# Fitting a minibinder to a DUF4189 domain-containing protein

A phenylalanine on a helix is the landmark of this site on the target, a DUF4189 domain-containing protein. Polar side chains flank it, and the nearby strands carry further aromatic rings.

The target sequence is MLRILQTAIVSMALLAGTAMAQSAPQYWVTYAHDTKTGAWGLGWGKTDRQATINDALSRCAKPGCKSGDVTLARCIAAAQGTQGGPWFAAGNDANTAQGHAMRFCRNGGAGSTCEVQAVRCGG

The 68-residue minibinder starts as QKITTYNVDNKEELKELLDELVADGGDKYTEIIDGDEDGIYYVLIETDDGEYFMKFDTKTKEARSRKI

The two are predicted to dock like this:
Amino acid sequence: MLRILQTAIVSMALLAGTAMAQSAPQYWVTYAHDTKTGAWGLGWGKTDRQATINDALSRCAKPGCKSGDVTLARCIAAAQGTQGGPWFAAGNDANTAQGHAMRFCRNGGAGSTCEVQAVRCGG
Amino acid sequence: QKITTYNVDNKEELKELLDELVADGGDKYTEIIDGDEDGIYYVLIETDDGEYFMKFDTKTKEARSRKI
């Protein structure tokens, strides 16, 4: 059973407005993957969600490519082992993206054979 | 490995569930990764107790978790 959120709305609204004033670029990342052929591609470094999806799909370059969700993040990584397809993860720096992708890969069935295949960052 | 029942029918409901866990308990999660099979989703969850690898199956309404 999920617990009900007990957020202090007044304080959060002020902080949310202040956060929206930050000048840092907001990049999107995603991946595309065709599980039948094993093709994949990353999209990164763009400020438009659809452009990010299109970038990943074009790099995947197969009719069966499907994109994952776009994520607001600077970096995205792919990791893969000797068995199974690649695993993907976003992060606000390369080490975070790589670390999560490797954890997905190692725990997703490929174990110690996992290696980072790509890390891409905007900015 | 732990199996828990969650009544979520699709990815959008899974995201709502995870967002509530984050807001309520302060846990964090990665983006939700689509599995190869329809209705299968993966996520890493960071808690005070550690990091968990989770697989959600929206057809069986089960989640499998393992501390990593």

That phenylalanine is target F104, and the strand aromatics are Y31, W87 and F88. Nothing here rests on a binding experiment: every structure and outcome is a prediction. Each mutant is built on the running best and compared with it.

## E to P at position 31

We begin with E to P at position 31, in a binder loop. The starting design has no reliable placement on the target, so the glutamate has no contacts to describe.

The result is a large predicted gain, and this becomes the running best. The binder now docks, with P31 against target T71. Proline may stiffen the loop, and removing a negative charge may ease the approach to target D69.

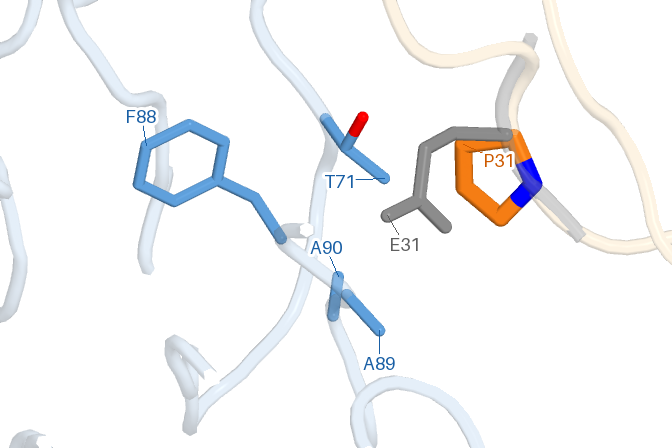
E to P at position 31, with the old side chain gray, the new one orange, and target T71, F88, A89 and A90 blue. Only one of the repeated predictions is pictured each time, with dashes for its possible hydrogen bonds; a bond that most other predictions lack is treated as absent in the text.

## I33E, D34N and D36E

This mutant combines I to E at position 33, D to N at 34 and D to E at 36. Binder I33 lies against target Y31 and F104, D34 makes a backbone hydrogen bond to Y31, and D36 touches G84 and bonds to the G85 backbone.

A large predicted loss follows, and the binder no longer docks convincingly. A charge between two aromatic rings is a plausible cost, though no mutation is isolated.

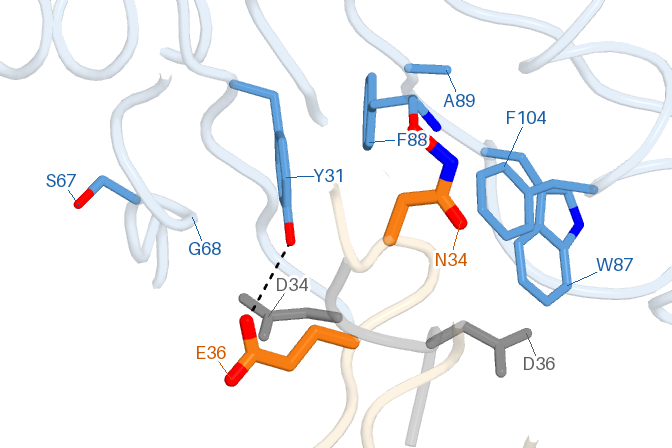
D to N at 34 and D to E at 36, with target Y31, W87, F88 and F104.

## D34V and R64K

Here D to V at position 34 accompanies R to K at 64. Binder D34 has its backbone bond to target Y31, while R64 has no lasting partner.

The predicted loss is large. No dependable complex emerges, and the contacts do not explain why.

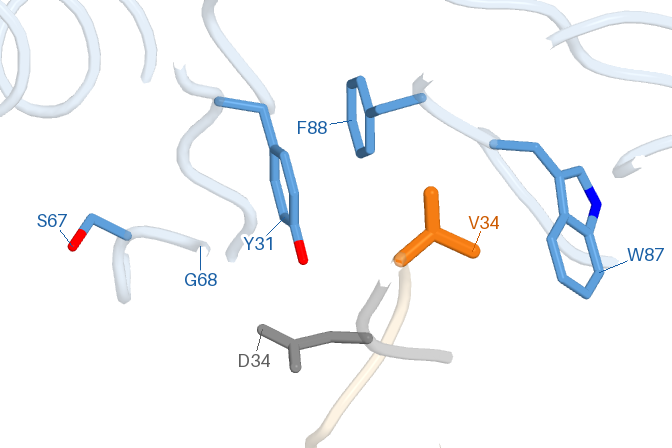
D to V at 34, with target Y31, W87 and F88.

## K11E, I33L and F53D

The mutations are K to E at position 11, I to L at 33 and F to D at 53. Binder K11 pairs with target D69, I33 contacts Y31 and F104, and F53 covers F104, N107 and G108.

Together they bring a large predicted loss and leave the docking unresolved. Repulsion from target D69 and the loss of a ring against the helix could both contribute.

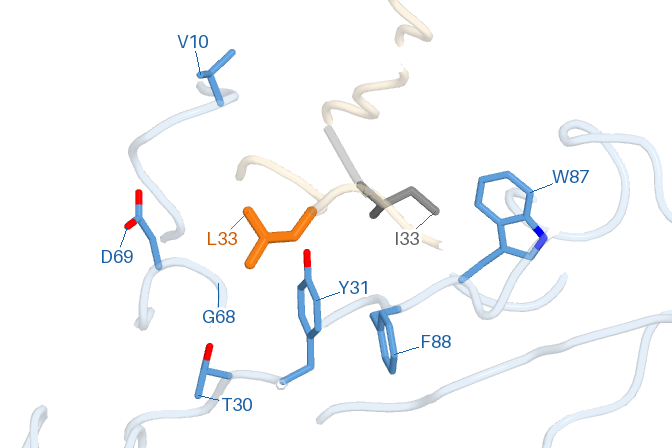
I to L at 33, with target Y31, D69, W87 and F88.

## D34V and D36Q

Two binder aspartates change, D to V at position 34 and D to Q at 36. They hydrogen-bond to target Y31 and G85, respectively.

This mutant suffers a large predicted loss. Its placement is too uncertain to tell which mutation is responsible.

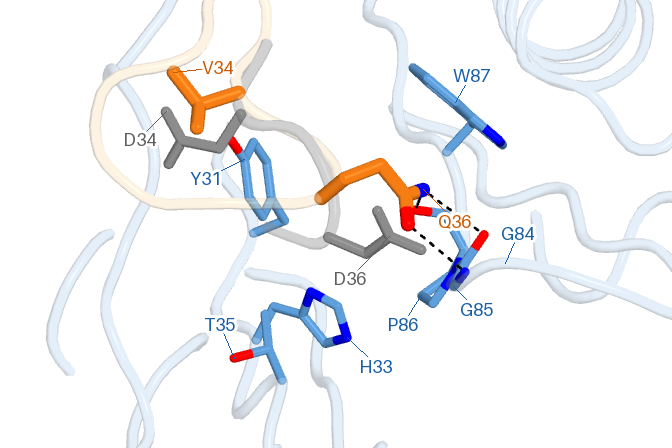
D to V at 34 and D to Q at 36, with target Y31, G85, P86 and W87.

## K15A and G35L

K to A at position 15 comes with G to L at 35. Binder K15 forms a salt bridge with target D69, and G35 only grazes T35.

The pair gives a large predicted loss, with no settled binding mode. The missing charge may matter, as may the added bulk on the binder's second strand.

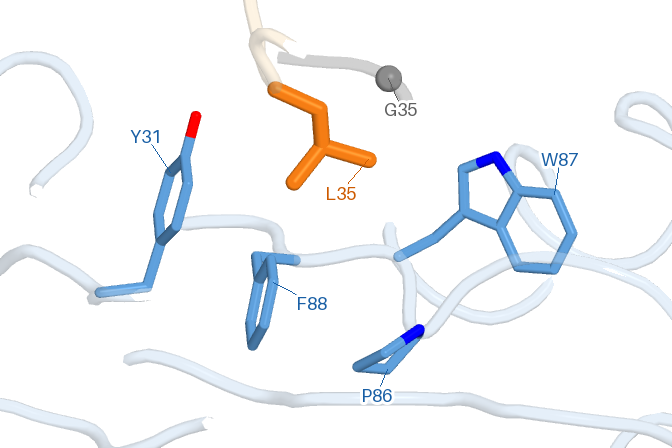
G to L at 35, overlaid on the earlier pose, with target Y31, P86, W87 and F88.

## P31I and L44V

Next come P to I at position 31 and L to V at 44. The proline touches target T71, and the leucine rests on H100 and F104.

The outcome is a large predicted loss, and the defined complex disappears. A looser loop or a shorter reach toward the target helix could account for it.

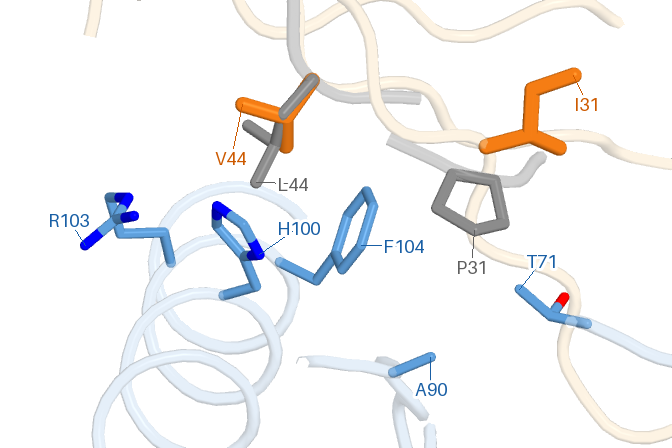
P to I at 31 and L to V at 44, overlaid on the earlier pose, with target T71, H100 and F104.

## G to E at position 35

G to E at position 35 puts a charged side chain where the binder just brushes target T35.

On this background it causes a large predicted loss. With no trustworthy docking, there are no contacts to explain the effect.

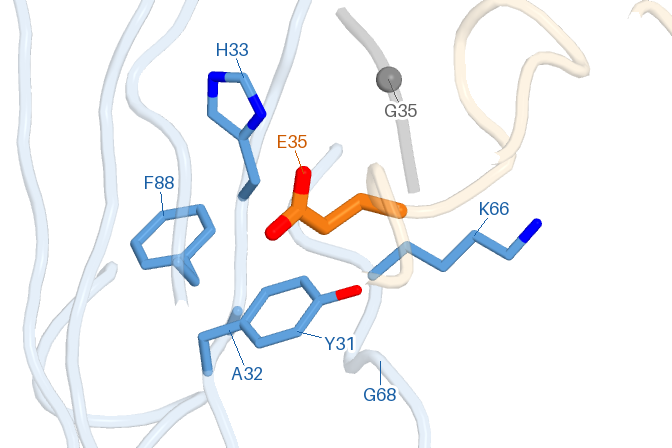
G to E at 35, overlaid on the earlier pose, with target Y31, H33 and K66.

## K to R at position 11

K to R at position 11 alters a binder helix residue that pairs with target D69.

Although the charge is conserved, the predicted loss is large and the binder's placement becomes uncertain. Arginine's broader head may fit this spot less well.

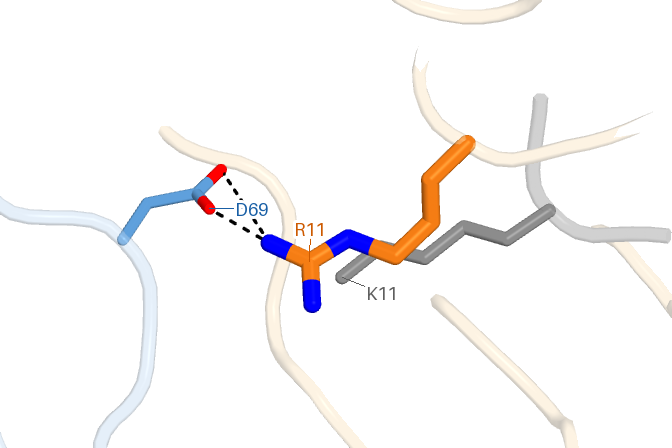
K to R at 11, with target D69.

## K15R, D36K and E46S

This mutant carries K to R at position 15, D to K at 36 and E to S at 46. Binder K15 pairs with target D69, D36 contacts G84 and G85, and E46 hydrogen-bonds to H100.

It shows a large predicted loss and docks in a shifted position. Binder R15 keeps the salt bridge, and K36 bonds to the target G84 backbone while touching G85 and W87. However, S46 loses target H100 and binder F53 leaves G108, suggesting a poorer fit along the helix.

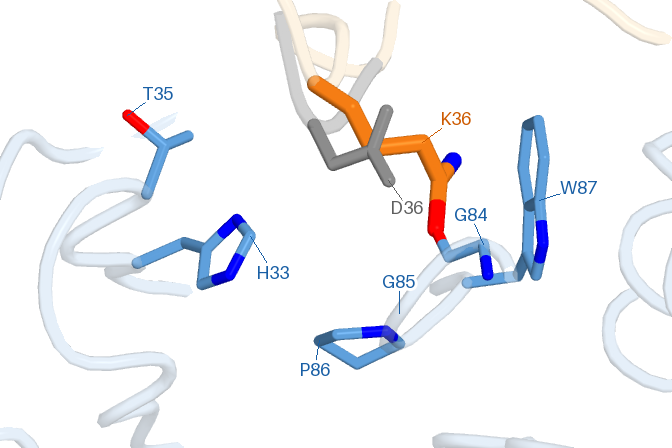
D to K at 36, with target G84, G85 and W87.

## D36L and E51W

D to L at position 36 joins E to W at 51. The aspartate bonds to the target G85 backbone, and the glutamate lies along target R103 in a salt bridge.

A large predicted loss results, without a credible complex. Neither replacement can reproduce those polar interactions, which may be the reason.

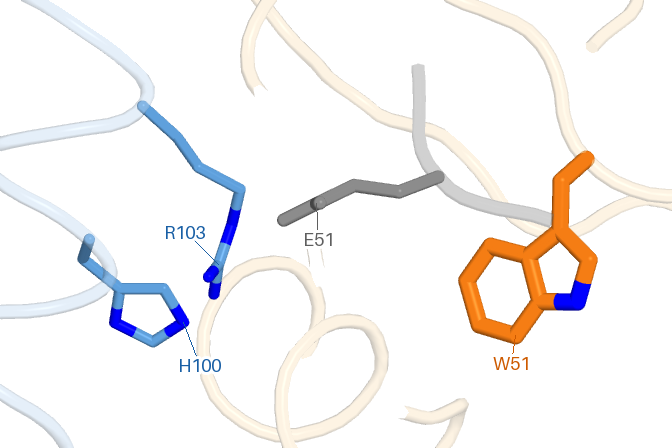
E to W at 51, overlaid on the earlier pose, with target H100 and R103.

## D36R, F53W and R66P

The mutations here are D to R at position 36, F to W at 53 and R to P at 66. Binder D36 meets target G84 and G85, F53 covers F104, N107 and G108, and R66 hydrogen-bonds to N107's side chain and backbone.

The predicted loss is large, and no clear docking survives. Proline cannot make arginine's bonds and may distort the strand, but the two bulkier replacements could also contribute.

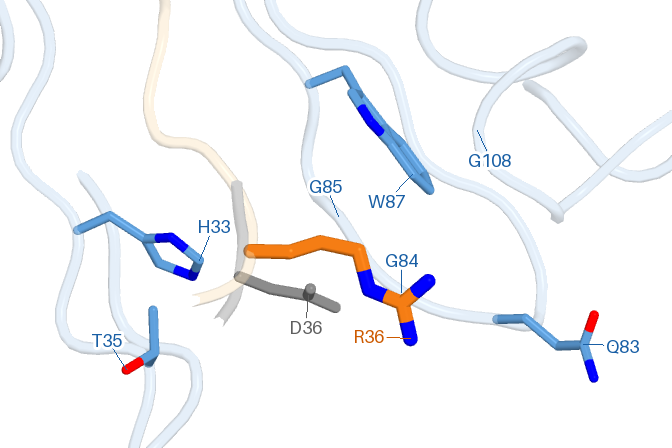
D to R at 36, overlaid on the earlier pose, with target G84, G85 and W87.

## D36Q and I45L

D to Q at position 36 is paired with I to L at 45. Binder D36 touches target G84 and bonds to G85, whereas I45 has no consistent target contact.

This is a predicted gain, and both mutations enter the running best. Binder Q36 lies against target G85 and bonds to the backbones of G85 and P86, although F53 loses touch with G108. L45 stays off the target. The longer, neutral amide plausibly suits this loop, but an indirect effect of the leucine cannot be excluded.

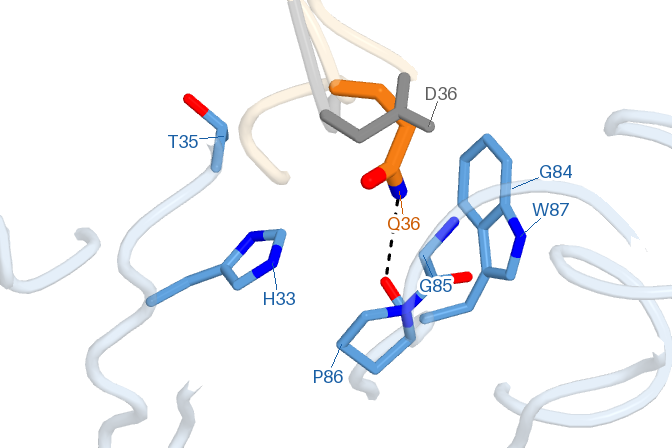
D to Q at 36, with target G84, G85, P86 and W87.

## D34V, G35E and D38E

This mutant has D to V at position 34, G to E at 35 and D to E at 38. Binder D34 makes the backbone bond to target Y31, while G35 and D38 merely skim T35 and K66.

The combination yields a predicted gain and becomes the running best. Binder V34 nestles against target F88 and F104. E35 makes backbone bonds to target Y31 and H33 and a salt bridge with K66, while E38 finds no steady partner. The preceding binder loop readjusts: T30 replaces P31 against target T71, Y29 replaces T30 against H100, and I32 takes over from I33 in packing against Y31.

Both V34 and E35 appear in earlier losing mutants, so context evidently matters. They may favor this strand alignment only together, or with help from the other substitutions.

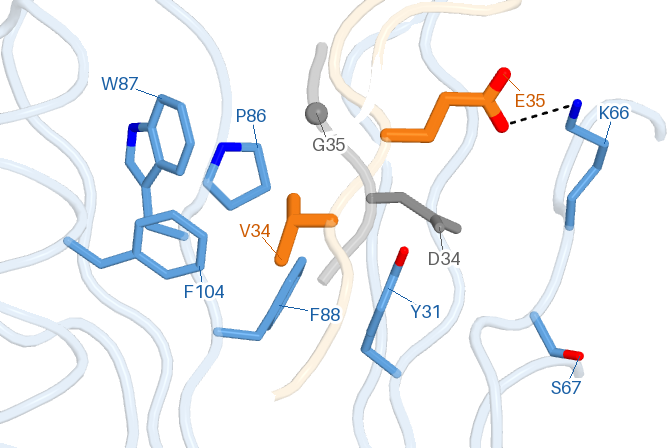
D to V at 34 and G to E at 35, with target Y31, K66, F88 and F104.

## K15A and I68Y

K to A at position 15 is tried with I to Y at 68. The lysine pairs with target D69, and the isoleucine rests on N107.

The mutant shows a predicted loss. Binder Y68 still meets target N107, but A15 has no partner and L44 slips off H100. The missing salt bridge is a likely contributor, though it is not tested alone.

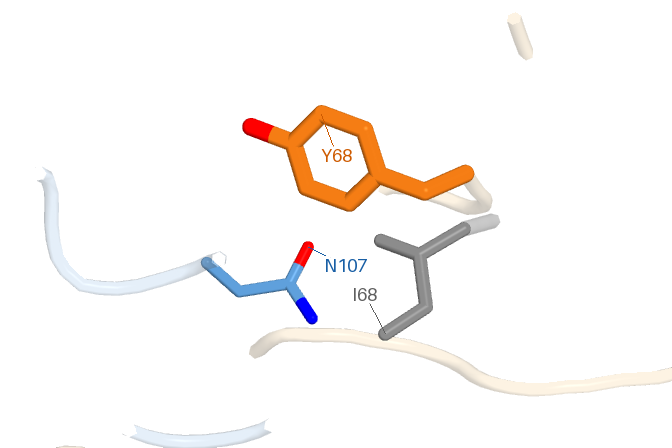
I to Y at 68, with target N107.

## V to N at position 34

V to N at position 34 replaces the side chain lying against target F88 and F104.

The prediction is essentially unchanged, and the running best keeps valine. Asparagine touches both rings and bonds to the F88 backbone, while binder I32 loses its F88 contact. The new bond may roughly offset that lost packing.

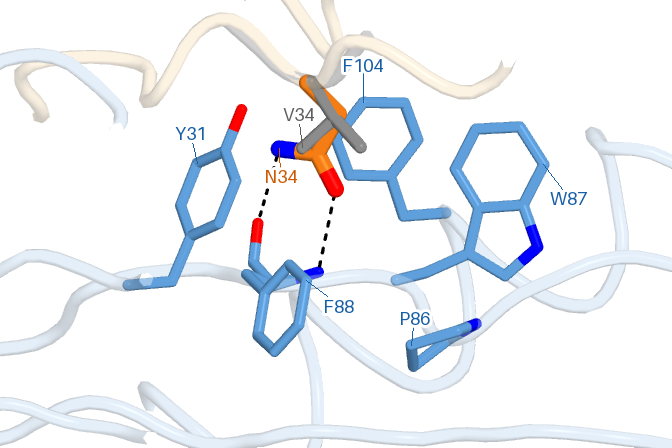
V to N at 34, with target Y31, F88 and F104.

## V34P and Q36D

V to P at position 34 comes with Q to D at 36. Binder V34 contacts target F88 and F104, and Q36 lies on G85 and W87 while bonding to the P86 backbone.

They produce a large predicted loss. Binder P34 now touches target Y31 and shares a backbone bond with it, and D36 hardly reaches T35. Binder I33 loses its Y31 bond, T30 leaves T71 and I32 leaves A89. Proline may misalign the strand, and the shorter aspartate may be unable to hold the target loop in this arrangement.

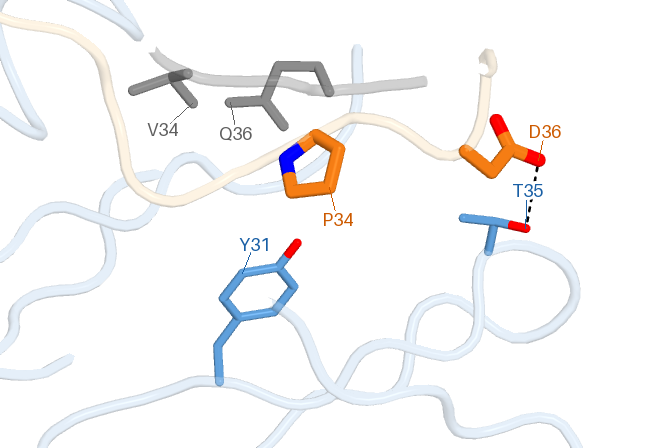
V to P at 34 and Q to D at 36, with the old binder overlaid on the new pose beside target Y31 and T35.

## I32F and Q36W

Two side chains grow, I to F at position 32 and Q to W at 36. Binder I32 sits among target Y31, I76, F88, A89 and A90, and Q36 engages G85, P86 and W87.

A large predicted loss follows, even though both touch more of the target. F32 adds target D69 and T71, and W36 spreads from G84 to W87 but lacks the P86 bond. Binder K15 and I33 gain contacts around D69, while K11 loses its salt bridge. The extra bulk probably disturbs interactions worth more than the added surface.

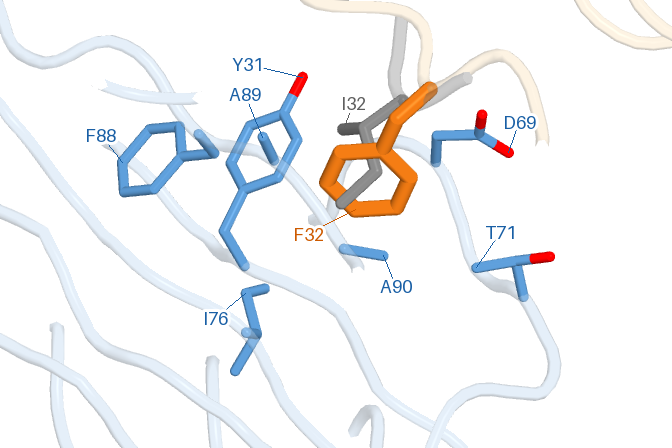
I to F at 32, with target Y31, D69, T71, I76 and F88.

## V to F at position 43

V to F at position 43 enlarges a residue on the binder's third strand that only grazes target F104.

The result is a predicted loss, and the ring still scarcely meets F104. Binder K11 trades target D69 for the S67 backbone, E35 loses its H33 bond and L44 leaves H100. New contacts from binder I33 to D69 and V34 to W87 apparently do not compensate, so the ring may mainly unsettle its neighbors.

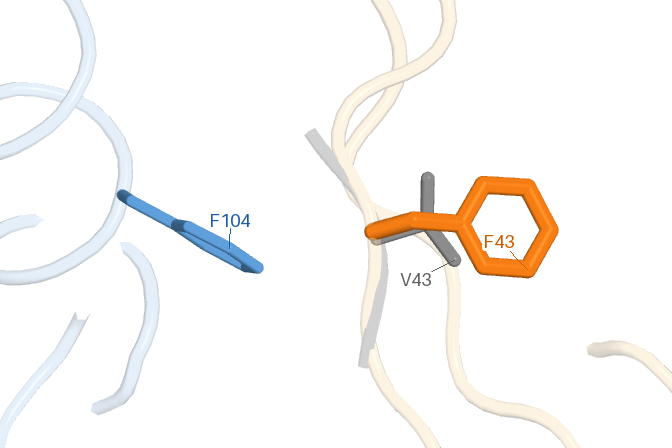
V to F at 43, with target F104.

## The resulting design and what the target wants

The best design overall carries P31, V34, E35, Q36, E38 and L45. It is a large predicted gain over the start, with a confidently modelled interface.

Its sequence is QKITTYNVDNKEELKELLDELVADGGDKYTPIIVEQEEGIYYVLLETDDGEYFMKFDTKTKEARSRKI

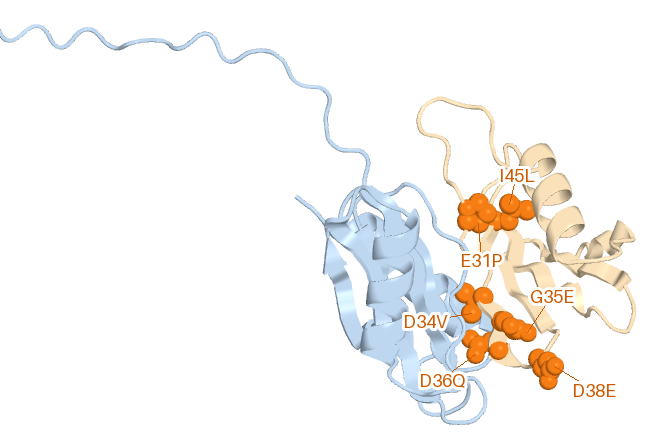
The whole final complex, with the target pale blue, the binder pale orange and side chains that differ from the start as orange spheres.

The predictions favor a binder that pairs its backbone with the target strand at Y31 and H33, here through binder I33 and E35. Around that pairing they favor an aliphatic side chain at 32 among target Y31, I76 and F88, and a compact valine or asparagine at 34 against F88 and F104. Glutamate at 35 reaches target K66, and glutamine at 36 bonds to the P86 backbone. Positions 34 to 36 are best treated as a set, since the same residues fare badly in other combinations. Proline at 31 is what first gives a defined complex.

On the target helix, the modelled interface covers F104 with hydrophobic binder Y42, L44 and F53. Polar partners ring this core: binder K11 and K15 for target D69, E51 for target R103, and R66 for target N107. Most of these are supported by contacts and combined mutations rather than isolated tests.

The predictions disfavor arginine at 11 and phenylalanine at 43. They also go against mutants that remove the salt bridges, put acids at 33 or 53, introduce proline at strand positions 34 or 66, or crowd large rings into 32 and 36 together.